# Designing a minibinder for an Eclunavirus tape measure chaperone

The target is a tape measure chaperone from Eclunavirus, or possibly one domain of it.

Target sequence: MAKMKLTIKKRPNFNLKLELQMPDTDDLAVVNLTVEHRKAKELGALFNAPPEERLDDVTFFKEFVKGWDLEEEFNDENIREVIEWFPNIMVTFTYEYMKALTGQRVKN

Starting binder, 71 residues: SEDEALDAGASVLAPKDYDPESPARLPRGAARQNRETARRFAEENGVDLSGTPQEASRRFQEALNRVIESL

Folding the sequences together gives this model.
Amino acid sequence: MAKMKLTIKKRPNFNLKLELQMPDTDDLAVVNLTVEHRKAKELGALFNAPPEERLDDVTFFKEFVKGWDLEEEFNDENIREVIEWFPNIMVTFTYEYMKALTGQRVKN
Amino acid sequence: SEDEALDAGASVLAPKDYDPESPARLPRGAARQNRETARRFAEENGVDLSGTPQEASRRFQEALNRVIESL
């Protein structure tokens, strides 16, 4: 069946701006990520996975992030490089992502 | 100390299978930003930083879970 039909299971994407402290300066690197909305149940499963079910860093990152505005291609090797160059990216991402989700869920 | 509580909090906010070395192993700017981020999270979510780093870690985890459950 061709299916150009509306798919309600597709997660909406949104832009998330991260400002990451550069290693040797006071300057901030700016990265704009394309991130996927996830529902609370999915977030709980990902953030509270027991040690034996935890994803590696690159795979975990890709559960949320689907693209970026960096010059490098969005692929596993470059994602690993970014995480290694900016080890603060994961804390920064989690905070900004949760803040964006809560801000989008204005009461009601 | 408050710094130790903030380091524990930052570890809670990191990916679960990534165990960033102690803050002393991170570049100094990255460690500082992680602490600043953890502090903002704590202020916004009512996380008490007193007590042992283990107690702070638990409170950060509970707060993160409350945020997730509120979505």

The target's site is largely helical. Phe47, Phe60, Val91, Tyr95 and Met98 offer nonpolar surface, alongside polar Gln21, Asn48 and Asn88 and charged Arg54 and Asp57. All structures and outcomes here are computed predictions, untested by experiment.

## Round 1: G29Y and Q61R

Problem: What happens with G29Y in binder helix 3 and Q61R in helix 4?

Solution: The pair is a predicted gain and becomes the running best. Glycine only grazes target Gln21, whereas tyrosine covers Gln21, Met22 and Pro23 and hydrogen-bonds to the Trp85 backbone. Arginine keeps glutamine's bond to target Asn48 and adds one to the Phe47 backbone, though it nears positive Arg54. Either swap could be responsible.

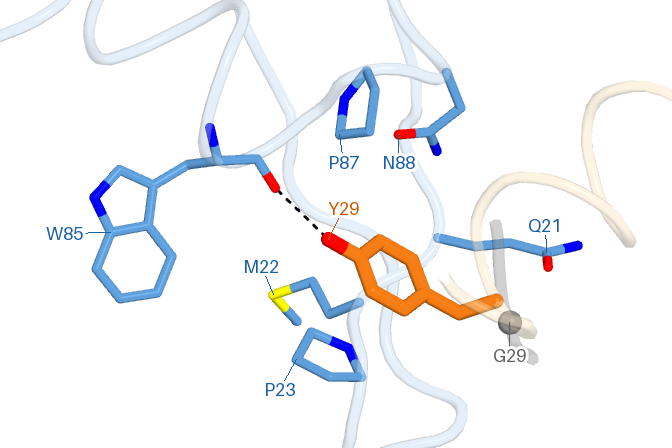
G29Y near target Gln21, Met22, Pro23 and Trp85, with the old side chain gray, the new one orange and target residues blue. These views use one predicted model apiece and draw its polar contacts as dashes; the text goes by what most predictions agree on, which may be fewer bonds.

## Round 2: K16L, Y29K and R40E

Problem: How does the binder fare with loop swap K16L, plus Y29K and R40E in helix 3?

Solution: It scores below the running best. Leucine forfeits a salt bridge to target Asp57. Binder Lys29 gains one to target Asp26 but leaves Met22 and Pro23. Glutamate, like arginine, rests on target Tyr95. The lost contacts may matter, but no swap is isolated.

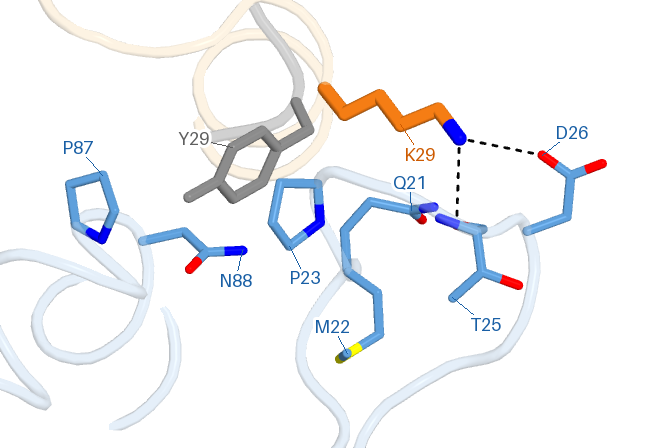
Y29K beside target Gln21, Met22, Pro23 and Asp26.

## Round 3: L13F

Problem: What does an aromatic ring, L13F, do in helix 1?

Solution: The prediction hardly moves, so leucine stays. Phenylalanine keeps the contacts with target Val91 and Thr94 and reaches Tyr95. Nearby binder residues both gain and lose packing, which may even things out.

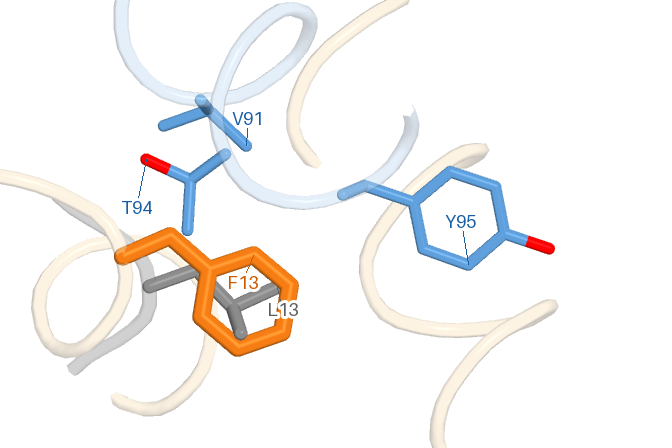
L13F beside target Val91, Thr94 and Tyr95.

## Round 4: P15N

Problem: What follows from replacing a loop proline, P15N?

Solution: The design is more likely to bind, by the model, and becomes the running best. Proline touches target Phe47 and bonds through its backbone to Arg54. Asparagine lies against Arg54 and Phe60, and binder Asp17 gains a salt bridge to target Arg54. Removing the rigid ring may let the loop settle more favorably.

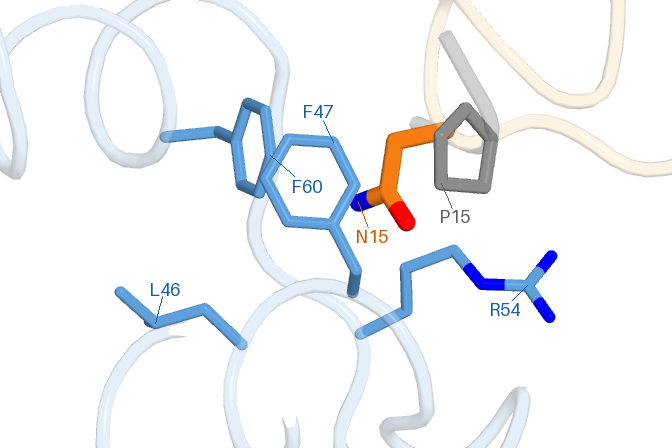
P15N among target Phe47, Arg54 and Phe60.

## Round 5: N15H, Q33F and I68M

Problem: How do N15H in the loop, Q33F in helix 3 and I68M in helix 4 combine?

Solution: They bring a large predicted loss. Phenylalanine cannot make glutamine's hydrogen bonds to target Asn88 and the backbone of Glu19 and Gln21. Methionine loses isoleucine's contact with target Ala40, and histidine trades target Arg54 for Phe47. The missing bonds are a plausible cause, though not an isolated one.

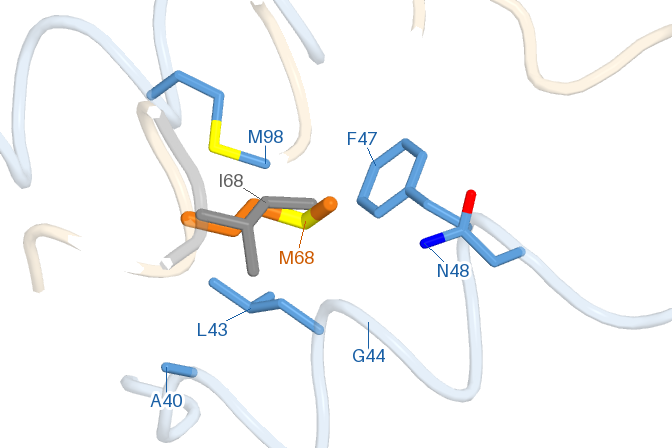
I68M among target Ala40, Leu43, Phe47 and Met98.

## Round 6: A10L, A14E and E44D

Problem: What comes of A10L and A14E in helix 1, with E44D in helix 3?

Solution: The variant scores below the running best. Both alanines barely reach target Val91, and their replacements press against it. Aspartate keeps glutamate's hydrogen bond to target Tyr95 but loses the packing. Crowding, or a charge beside nonpolar Val91, could be the cost.

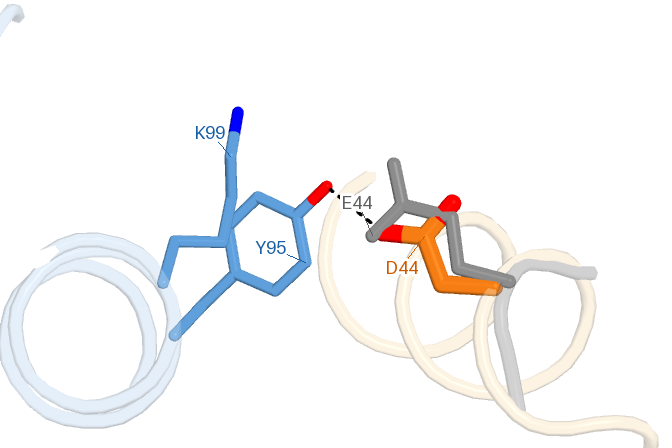
E44D near target Tyr95 and Lys99.

## Round 7: E44D

Problem: What does E44D do alone?

Solution: It ties with the running best and is not kept. The shorter acid again bonds to target Tyr95 without lying against it. That packing seems dispensable, which points to the helix 1 swaps in the previous loss.

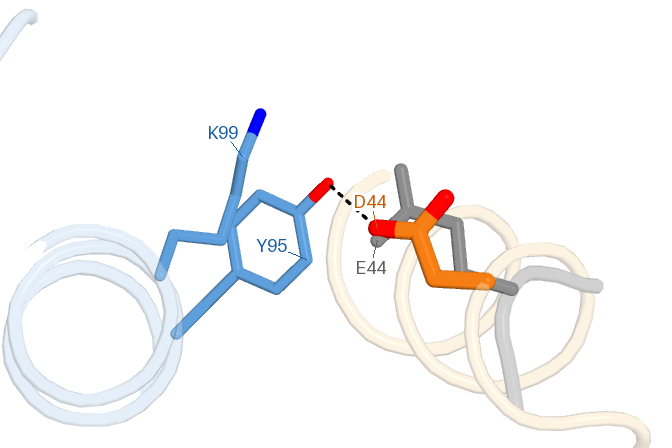
E44D alone, with target Tyr95 and Lys99.

## Round 8: T37V

Problem: Does trading a hydroxyl for a methyl, T37V, matter in helix 3?

Solution: The prediction is about the same, and the running best stands. Threonine and valine share a shape and both sit against target Val91 and Tyr95, so the hydroxyl appears to add little.

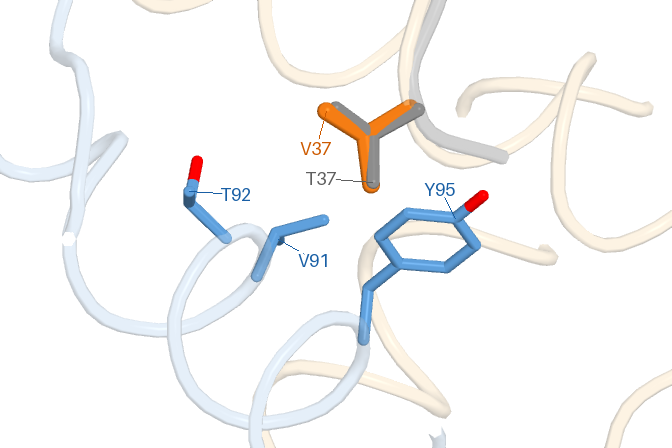
T37V beside target Val91, Thr92 and Tyr95.

## Round 9: R32Y, E36S and R61K

Problem: What about R32Y and E36S in helix 3, with R61K in helix 4?

Solution: There is no clear predicted change, and none is kept. Tyrosine, like arginine, only brushes target Gln21, while serine drops glutamate's hydrogen bond to it. Lysine preserves the bond to the target's Phe47 backbone, suggesting either donor serves.

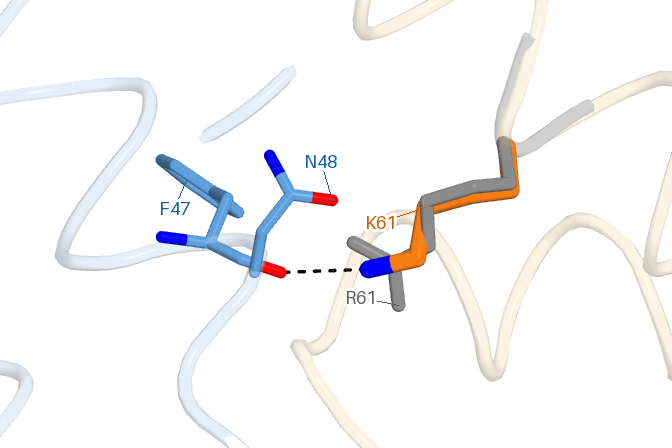
R61K near target Phe47 and Asn48.

## Round 10: P23A, T37V and S57Y

Problem: How does T37V fare alongside P23A in helix 2 and S57Y in helix 4?

Solution: The trio scores above the running best and replaces it. Valine again meets target Val91 and Tyr95, while binder positions 23 and 57 make no lasting target contact before or after. T37V alone is neutral, so the other swaps probably contribute, but the contacts do not show how.

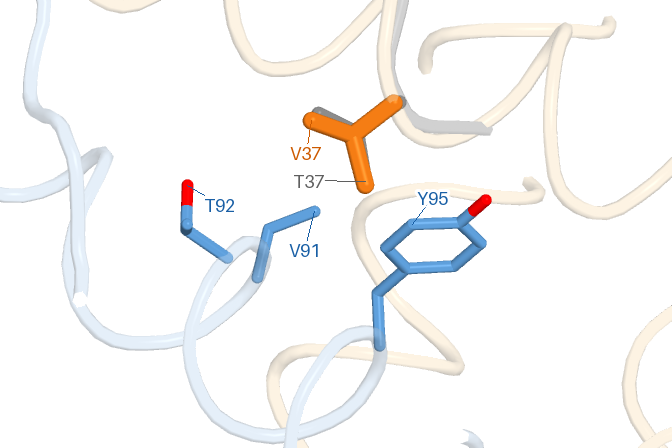
T37V with target Val91, Thr92 and Tyr95.

## Round 11: N15H, L26E and E44W

Problem: What happens when loop swaps N15H and L26E join E44W?

Solution: The variant comes out level and is set aside. Tryptophan gives up the hydrogen bond to target Tyr95 but spreads onto Met98, Lys99 and Thr102. Histidine adds contact with target Arg54, and glutamate replaces leucine against Pro87. Binder Lys16 loses its salt bridge, so gains and losses may cancel.

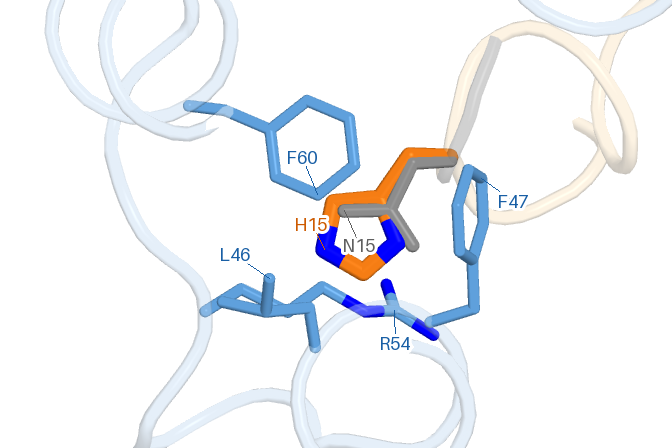
N15H among target Phe47, Arg54 and Phe60.

## Round 12: L13K, P27I and Q33D

Problem: What do two new helix charges, L13K and Q33D, do with loop swap P27I?

Solution: The design is far less likely to bind, by the model. It cannot be placed reliably, so its contacts are unknown. Lysine would bring charge to where leucine meets target Val91, and aspartate lacks glutamine's reach and hydrogen-bond donor. Both are suspects, and P27I may contribute.

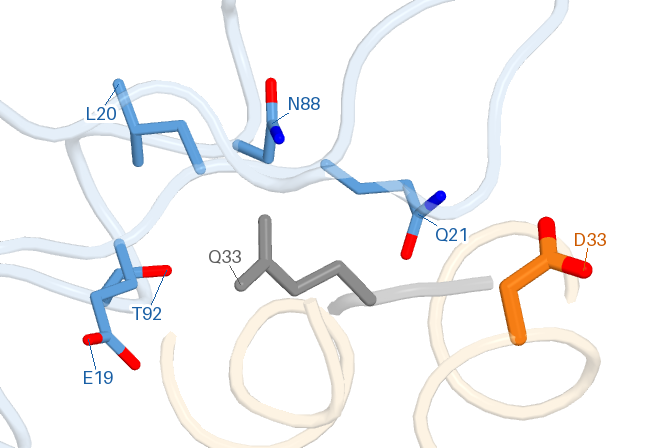
Q33D laid onto the earlier design's pose, near target Glu19, Gln21 and Asn88.

## Round 13: L13V

Problem: How does a smaller side chain, L13V, fare in helix 1?

Solution: It is a predicted loss. Valine retains the contacts with target Val91 and Thr94, but binder Val67 leaves target Met98. Since phenylalanine is tolerated here, valine may be too short, or its branching may suit the helix less.

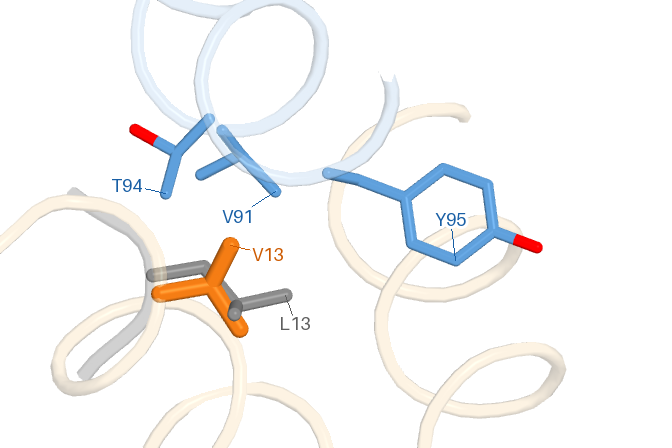
L13V beside target Val91, Thr94 and Tyr95.

## Round 14: Y29G, E44D and R61K

Problem: What if Y29G restores the original glycine, together with E44D and R61K?

Solution: The prediction holds steady, as does the running best. Tyrosine's broad packing disappears, but glycine forms a backbone hydrogen bond with target Pro23, and binder Arg32 pairs with target Asp26, perhaps compensating. The other swaps keep their hydrogen bonds. The ring therefore looks replaceable.

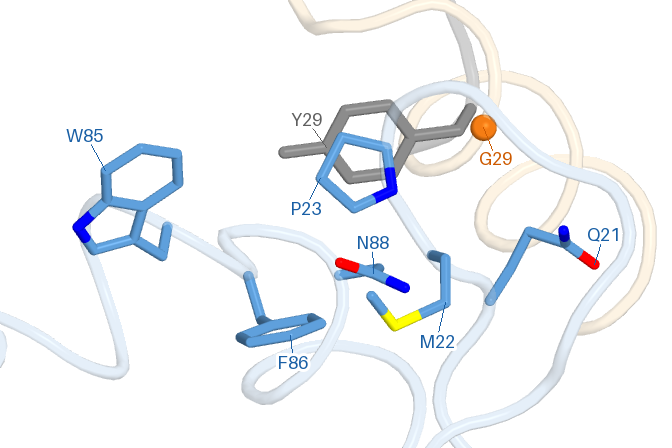
Y29G near target Gln21, Met22, Pro23 and Trp85.

## Round 15: P27F and I68L

Problem: What results from P27F in a loop and I68L in helix 4?

Solution: The pair scores far below the running best. Proline skims target Pro87, and phenylalanine merely skims Val91. Leucine keeps target Leu43, Phe47 and Met98 but loses Ala40, as methionine does. Isoleucine's shape may matter, or proline may hold the loop in place.

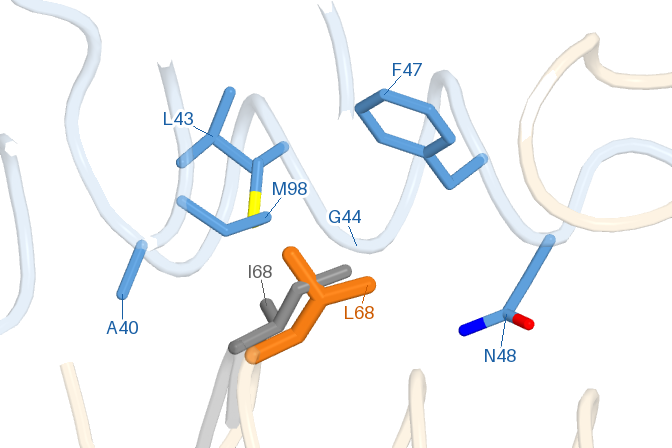
I68L among target Ala40, Leu43, Phe47 and Met98.

## Round 16: V37I

Problem: Does one more carbon, V37I, change anything in helix 3?

Solution: The model finds little difference, so valine stays. Isoleucine adds target Thr92 to the contacts with Val91 and Tyr95, suggesting spare room with little reward for filling it.

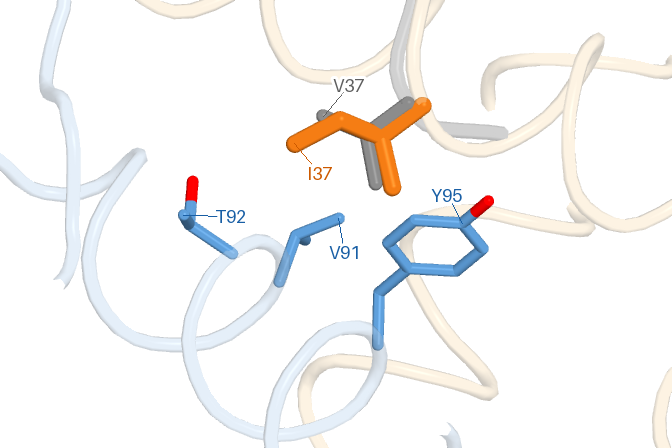
V37I beside target Val91, Thr92 and Tyr95.

## Round 17: Q33Y, V37I and T52S

Problem: How does V37I fare with nearby Q33Y and loop swap T52S?

Solution: The result is a predicted loss. Tyrosine keeps the hydrogen bond to the target's Glu19 backbone but loses those to Gln21 and Asn88. With V37I neutral alone and binder position 52 making no stable contact, Q33Y is the likeliest cause.

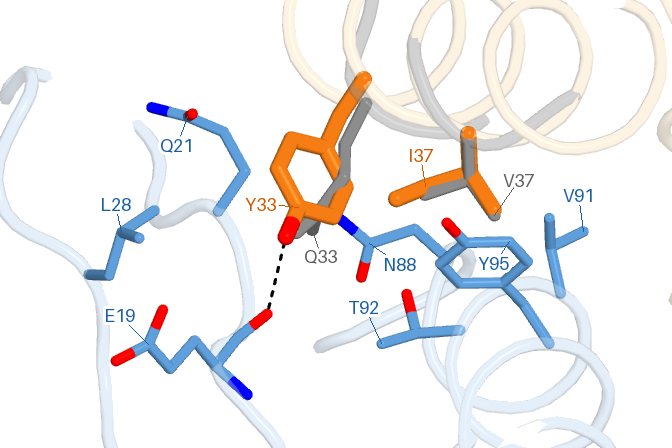
Q33Y and V37I near target Glu19, Gln21, Asn88, Val91 and Tyr95.

## The resulting design

The overall best comes from round 10 and carries P15N, P23A, G29Y, T37V, S57Y and Q61R. By the model, it is far more likely to bind than the start, and its interface is confidently predicted.

Final sequence: SEDEALDAGASVLANKDYDPESAARLPRYAARQNREVARRFAEENGVDLSGTPQEAYRRFREALNRVIESL

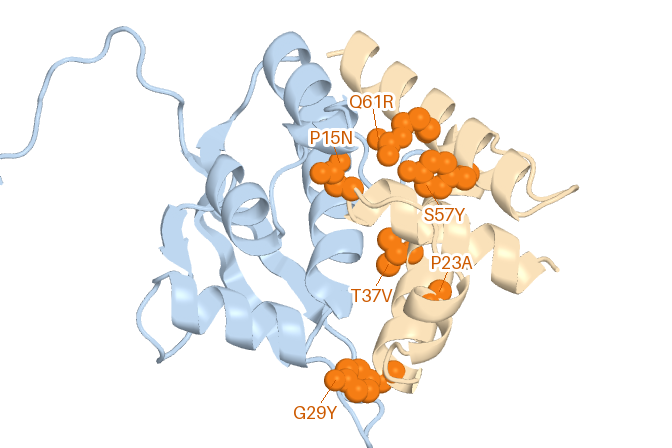
The final complex, with the target pale blue, the binder pale orange and side chains that differ from the start as orange spheres.

## What this target wants

The predictions favor nonpolar packing along the target's helices. Binder position 13 suits leucine or phenylalanine against target Val91 and Thr94, while binder position 37 accepts threonine, valine or isoleucine. Binder Leu64 and Ile68 cover target Phe47 and Met98.

Among polar contacts, the predictions favor binder Gln33, whose amide bonds to target Asn88 and nearby backbone. The best design also has asparagine at 15, a long hydrogen-bond donor at 61, and salt bridges from binder Lys16 and Asp17 to target Asp57 and Arg54. Binder positions 29 and 44 tolerate very different sizes.

The predictions argue against valine at binder position 13. They also suggest caution in replacing Gln33, Ile68 or Pro27, or enlarging Ala10 and Ala14, though that evidence comes only from combined swaps. Extra contact alone does not ensure a predicted gain.